Side-chain requirements of a minibinder against YopX

A surface that mixes charged and nonpolar side chains poses a double problem, because a binder must cover the nonpolar groups without stranding the neighbouring charges away from water. The site considered here, on the YopX protein of Gammaproteobacteria, was such a surface, formed by strands and their adjoining loops. Its partner was a helical minibinder of 93 residues. All structures and binding outcomes described here were predicted, and none was measured.

Target sequence: MKLSIRFVKAHGVLKDERIVLKVLEDVDVGDYMLADTTYIAEGEISNELRHTFWIPNKEVEKDDLVVIYTKSGNDSTKLNKSGTKTHFFYWGLGRTIWNQDEDSAALFLIGNWSSKKV

Starting binder sequence: MSELMRKVKKILRKYFPGSKEAKEYEKKLDKLDEIQKKGGSPPDLYEIEVVFEDGIEATFKKMGLKSEKKKRKIRDAMFKELEEVFEEYKKQQ

Folding the sequences together gives this model.
């Protein structure tokens, strides 16, 4: 994994609710999908993914931060004082998703994908 | 050392008194403070939060604390205090 989930801020306040990830190695964040699911036990989460966010393609560098708001907004980048960057993304949801004690964030590395128009 | 960073470090000492791991992350906060001062503008609070969270997790790991319920309770209390420090800092800007 080249992205690490750190913490959620402003649980249950749609305007401000967001999750913070840290970049561990240079990567395209579009290789990853974030989901909210249910905590079961250490190392175990529900396979019922309630909401998913396939992060838009963007090249990011080691030690950068990625902030994903639950709400709608426009993607942007901020230069940090340390010389790294913070990359902002927006899930575009109309309701908060990390409201309950059993909520868990899961991050999936997409190894491959395919599609078919049906 | 900035007053903001001094208060952040105080939270680590309050919850993990005598912890070598927490002290290691206090030193990392000091280094971050030096870097942020060179930037000449208000500190980046997200960078502070990441180092702070790393210190919590490193200390839990050293303590062998496995209870997710107990870890979450401690982490939530520490982040509540951190948010209070940040809100007070923002009012002074």
């Amino acid at each position: 994994m080249k992205l690490s989930i750190r913490f959620v801020k402003a649980h249950g306040v749609l305007k401000d609710e967001r999750i913070v990830l840290k970049v561990l190695e240079d990567v395209d964040v579009g290789d990853y999908m974030l989901a909210d699911t249910t905590y079961i036990a250490e190392g175990e989460i529900s396979n019922e993914l309630r909401h998913t966010f396939w992060i838009p393609n963007k090249e990011v560098e080691k030690d950068d931060l990625v902030v994903i708001y639950t709400k709608s907004g426009n993607d942007s980048t901020k230069l940090n004082k340390s010389g790294t960057k913070t990359h902002f993304f927006y899930w575009g949801l109309g309701r908060t998703i990390w409201n309950q004690d059993e909520d868990s964030a899961a991050l999936f590395l997409i190894g491959n994908w395919s599609s078919k128009k049906v | 050392m900035s007053e903001l960073m001094r208060k952040v470090k105080k939270i680590l000492r309050k919850y993990f008194p005598g912890s070598k791991e927490a002290k290691e992350y206090e030193k990392k906060l000091d280094k971050l403070d030096e870097i942020q001062k060179k930037g000449g503008s208000p500190p980046d609070l997200y960078e502070i939060e990441v180092v702070f969270e790393d210190g919590i997790e490193a200390t839990f790991k050293k303590m062998g604390l496995k209870s997710e319920k107990k870890k979450r309770k401690i982490r939530d209390a520490m982040f509540k205090e951190l948010e209070e420090v940040f809100e007070e800092y923002k009012k002074q800007q």

Each candidate was made from, and compared with, the working design, meaning the best binder up to that point. All mutations were in the binder.

The first candidate combined Asp44 to Leu, in a loop, with Glu83 to Asp, in helix 4. The original residues formed salt bridges with target Lys78 and Lys9, respectively. The variant was predicted to be a far worse binder than the starting design, and it could not be placed reliably on the target. Leucine cannot pair with a lysine's charge, a plausible cause, although the mutations were not separated.

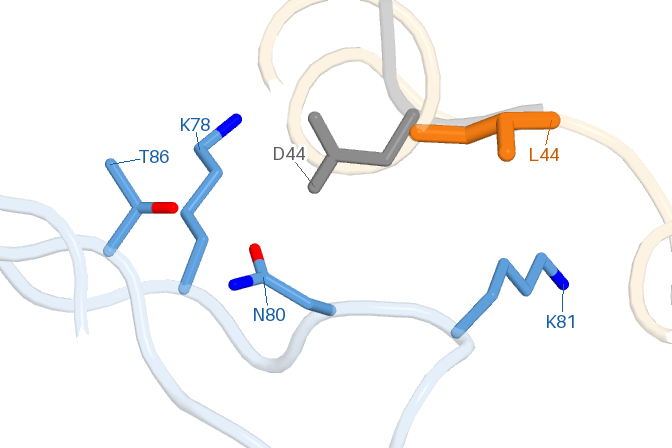
Asp44 to Leu near target Lys78, Asn80 and Lys81, with the old side chain in gray, the new one in orange and target residues in blue. The close-ups each come from a single predicted structure, whose polar contacts are dashed; only those that persist from model to model count as bonds in the text.

Pro43 to Asp altered a loop residue that only grazed target Lys81. The expectation from modelling was that binding stayed about the same, and proline was retained. Asp43 made a backbone hydrogen bond to target Lys78, but binder Gln36 and Pro42 lost their contacts with target Lys81, so gain and loss may have cancelled.

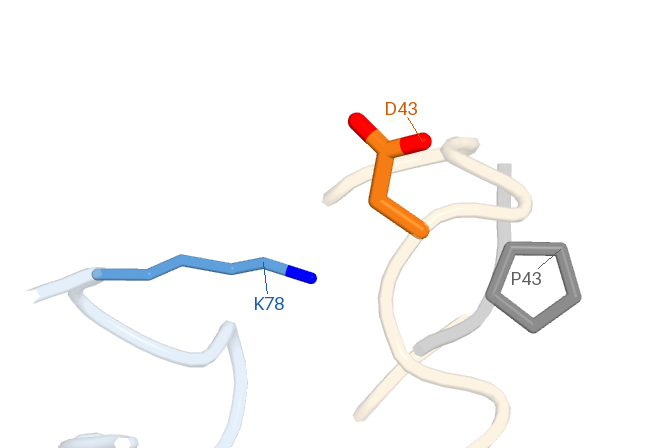
Pro43 to Asp beside target Lys78, with the old binder laid onto the new pose.

Tyr46 to Lys replaced a helix 3 residue that lay against target Lys9, Val20, Val67 and Phe88 and hydrogen-bonded to Arg18. Owing to this mutation, the modelled complex weakened greatly. No dependable pose emerged, but a positive charge probably suited neither the nonpolar patch nor its basic rim.

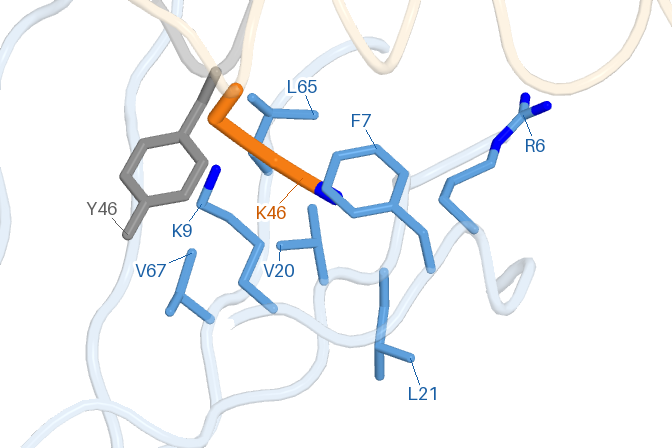
Tyr46 to Lys, laid onto the earlier design's pose, near target Lys9, Val20, Leu65 and Val67.

Asp44 to Gln was paired with Val50 to Tyr. The aspartate had bridged to target Lys78, while the helix 3 valine rested on target Phe7 and Leu65. Versus the working design, this candidate was predicted to be much the weaker binder. Its placement was uncertain, and either the lost charge or crowding by the larger ring could have been responsible.

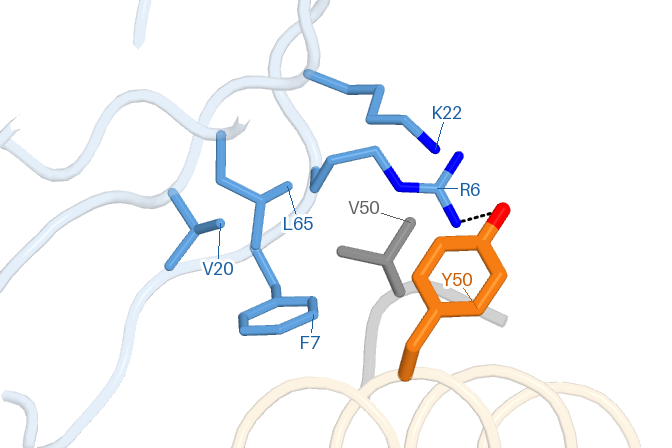
Val50 to Tyr among target Phe7, Val20 and Leu65.

Gln36 to Glu, in helix 2, came with Arg72 to Leu, in helix 4. The glutamine had leaned on target Lys81, and the arginine had just reached target Asp101. Computed affinity was lower than that of the working design. No reliable pose was available to explain this, though both mutations made the binder more negative.

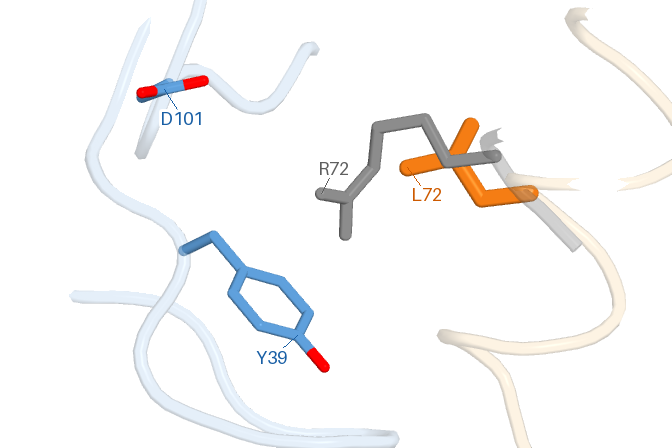
Arg72 to Leu near target Tyr39 and Asp101.

Tyr46 to Phe and Asp54 to Thr both lay in helix 3, where the tyrosine had hydrogen-bonded to target Arg18 beside the nonpolar patch and the aspartate had paired with target Arg6. This candidate was a worse predicted binder than the working design. Its binding geometry was unresolved, and losing either polar interaction might have mattered.

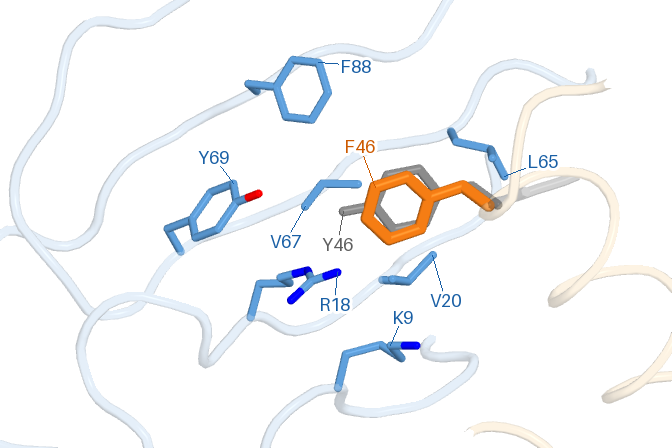
Tyr46 to Phe among target Arg18, Val20, Val67 and Phe88.

Asp44 to Tyr and Glu53 to Lys changed the partner of target Lys78 and a helix 3 residue lying on target Phe7. The prediction was that together they weakened binding severely. No trustworthy arrangement was found, but removing two acids and adding a base probably worked against a site rich in lysine.

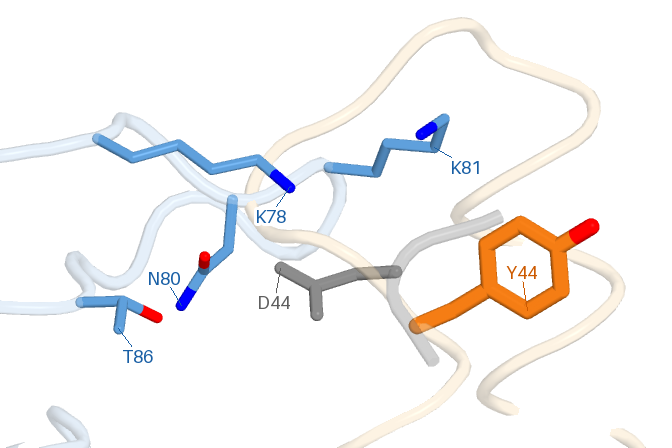
Asp44 to Tyr, laid onto the earlier design's pose, near target Lys78, Asn80 and Lys81.

Gln36 to Arg and Pro42 to Asn both concerned target Lys81, which the glutamine touched and the proline backbone hydrogen-bonded. With these mutations the modelled complex became far weaker and lacked a well-defined pose. Arginine may have repelled the lysine, or the loop may have loosened without its proline.

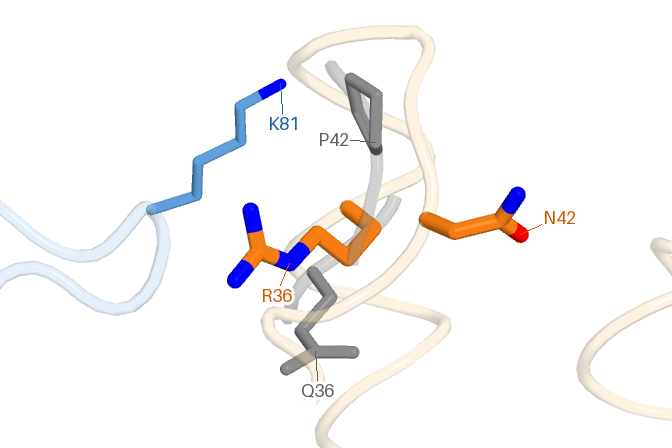
Gln36 to Arg and Pro42 to Asn around target Lys81.

Ser41 to Gly was combined with Asp54 to Glu. The loop serine had hydrogen-bonded to target Lys81, and the aspartate had bridged to target Arg6. Versus the still unaltered starting design, this candidate was predicted to be much the stronger binder, and it became the working design. Glu54 now lay against target Lys22 and formed a salt bridge with it, while binder Glu53 settled against target Arg6. Gly41 scarcely met target Lys81, but the backbone of binder Gly40 gained a hydrogen bond to it. Longer reach at position 54 and a more pliable loop could each have contributed.

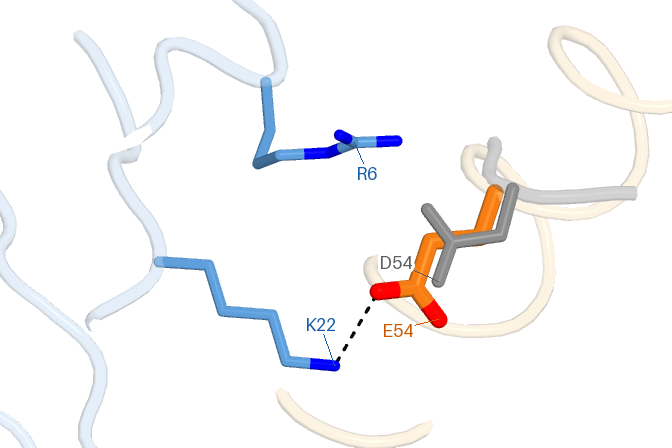
Asp54 to Glu with target Arg6 and Lys22.

Gln36 to Glu and Gly39 to Phe altered helix 2, where the glutamine rested on target Lys81 and the glycine brushed it. Computed affinity fell far below that of the new working design. Glu36 held no steady contact, and Phe39 hardly engaged the lysine. Despite some gains elsewhere, binder Gly40 lost its hydrogen bond and Val50 left target Phe7, suggesting a shifted interface. Glu36 had now appeared in two unfavorable candidates, though never alone.

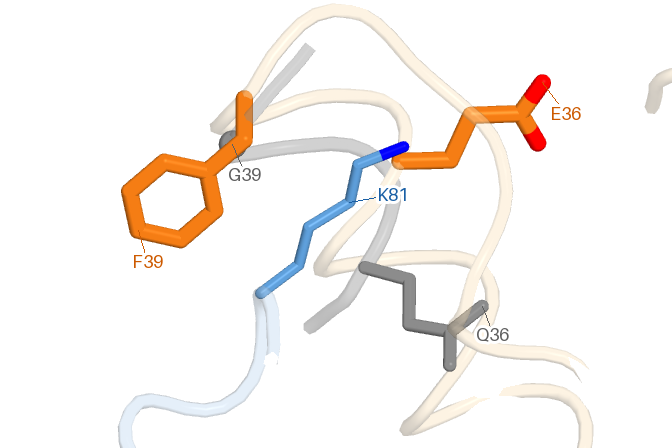
Gly39 to Phe and Gln36 to Glu beside target Lys81.

Glu57 to Trp changed a helix 3 residue in marginal contact with target Arg6. The variant was modelled as a worse binder than the working design. Tryptophan found no lasting partner, so the mutation may have given up a loose electrostatic attraction for nothing in return.

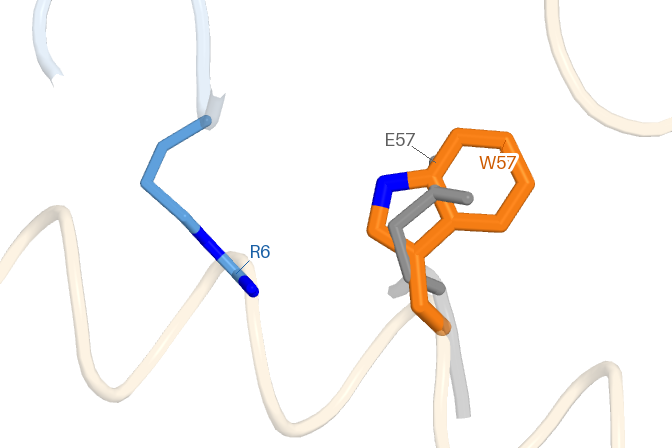
Glu57 to Trp near target Arg6.

Tyr46 to Ile exchanged the ring that contacted target Lys9, Arg18, Val20, Val67 and Phe88 for a branched aliphatic group. The prediction was that this strengthened binding, and the mutation was carried forward. Ile46 nestled against target Val20 and Leu65. A compact nonpolar fit was apparently worth more than the tyrosine's wider reach and hydrogen bond, consistent with the poor showing of lysine here.

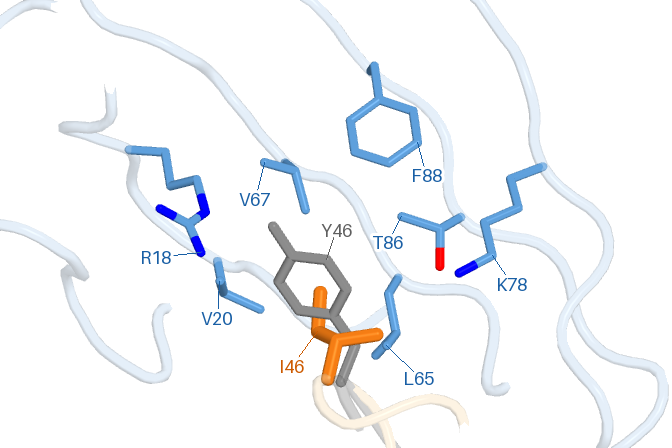
Tyr46 to Ile among target Arg18, Val20, Leu65 and Val67.

Pro43 to Glu accompanied Glu47 to Thr. The proline had skimmed target Lys81, while the helix 3 glutamate lay on target Asn80 and hydrogen-bonded to the backbone and side chain of Ser82. Owing to the pair, the computed complex weakened. Glu43 remained peripheral, and Thr47 kept the Asn80 contact but lost the bonds to Ser82. Threonine was probably too short, and new backbone bonds from binder Gly41 and Pro42 to target Lys81 did not appear to compensate.

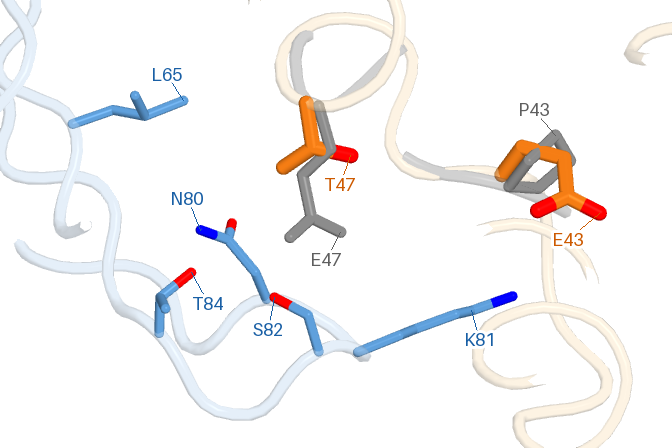
Glu47 to Thr and Pro43 to Glu near target Asn80, Lys81 and Ser82.

Glu53 to Phe and Phe79 to Ile changed residues of helices 3 and 4 that both touched target Phe7, with Glu53 by now also bridging to target Arg6. Versus the working design, this candidate was expected to bind far more weakly. Phe53 still contacted both target residues but could form no salt bridge, and Ile79 had no persistent contact. Either loss could explain the result, even though binder Glu54 picked up a bridge to Arg6.

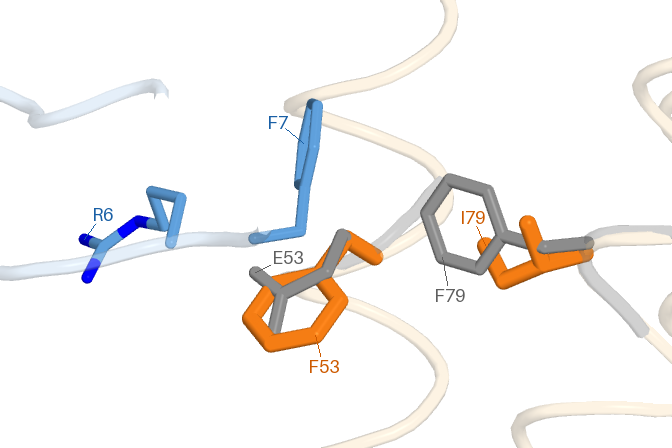
Glu53 to Phe and Phe79 to Ile with target Arg6 and Phe7.

Glu47 to Gln neutralized the residue facing target Asn80 and Ser82 while preserving its size. Predicted affinity was lower than that of the working design. Gln47 stayed on target Asn80 and hydrogen-bonded to Ser82 and Thr84, but no longer to the Ser82 backbone. Threonine had also lost that bond, which suggested that this target loop preferred a carboxylate as its acceptor.

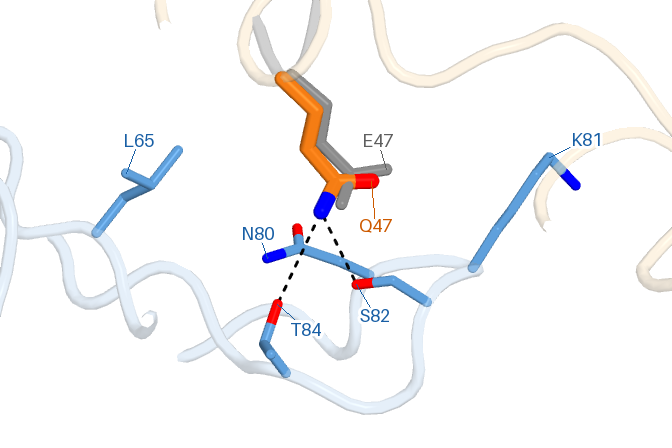
Glu47 to Gln near target Asn80, Ser82 and Thr84.

Gly39 to Ala was joined with Glu83 to Asp. The glycine had lightly touched target Lys81, and the glutamate had paired with target Lys9. This candidate was a better predicted binder than the working design, and both mutations were kept. Ala39 pressed against Lys81, while Asp83 preserved the salt bridge. The added methyl may have improved packing and steadied helix 2, but neither mutation was tested alone.

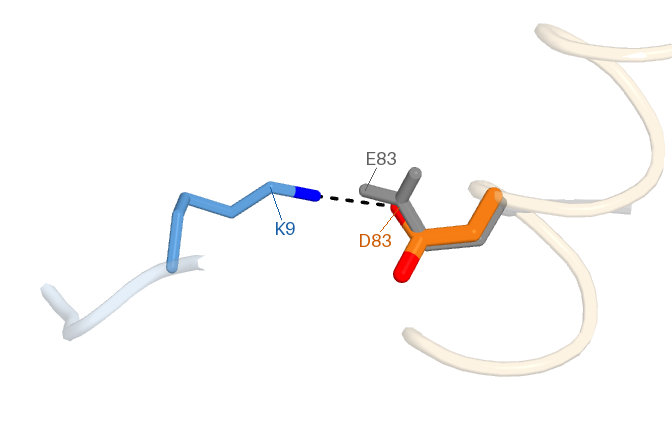
Glu83 to Asp opposite target Lys9.

That candidate was the best overall, carrying Gly39 to Ala, Ser41 to Gly, Tyr46 to Ile, Asp54 to Glu and Glu83 to Asp. It was predicted to bind far better than the starting design, with a confidently modelled interface.

Final binder sequence: MSELMRKVKKILRKYFPGSKEAKEYEKKLDKLDEIQKKAGGPPDLIEIEVVFEEGIEATFKKMGLKSEKKKRKIRDAMFKELDEVFEEYKKQQ

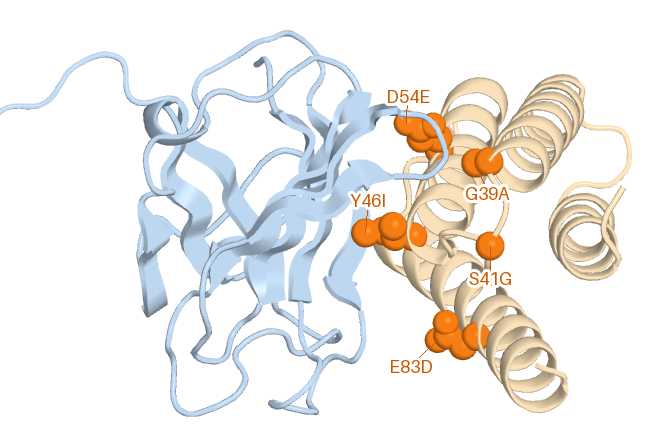
The final complex, with the target in pale blue, the binder in pale orange and the side chains that differ from the start as orange spheres.

Taken together, the predictions favored a compact nonpolar centre surrounded by acids. At the centre, binder Ile46 and Val50 covered target Val20, Leu65 and Phe7, with binder Phe79 also on Phe7. Around it, binder Asp44, Glu53 and Glu54 paired with target Lys78, Arg6 and Lys22, respectively, and binder Glu49 and Asp83 shared target Lys9. The target's Lys81 and Ser82 loop was held by binder Glu47, together with Ile35, Gln36 and the small residues Ala39 and Gly40.

The clearest preferences, from single mutations, were for isoleucine over tyrosine and especially lysine at position 46, glutamate over glutamine at 47, and glutamate over tryptophan at 57. Less directly, the paired mutations argued against removing the acids at 44, 53 and 54, placing large rings at 39 or 50, charging position 36, or giving up the aromatic ring at 79.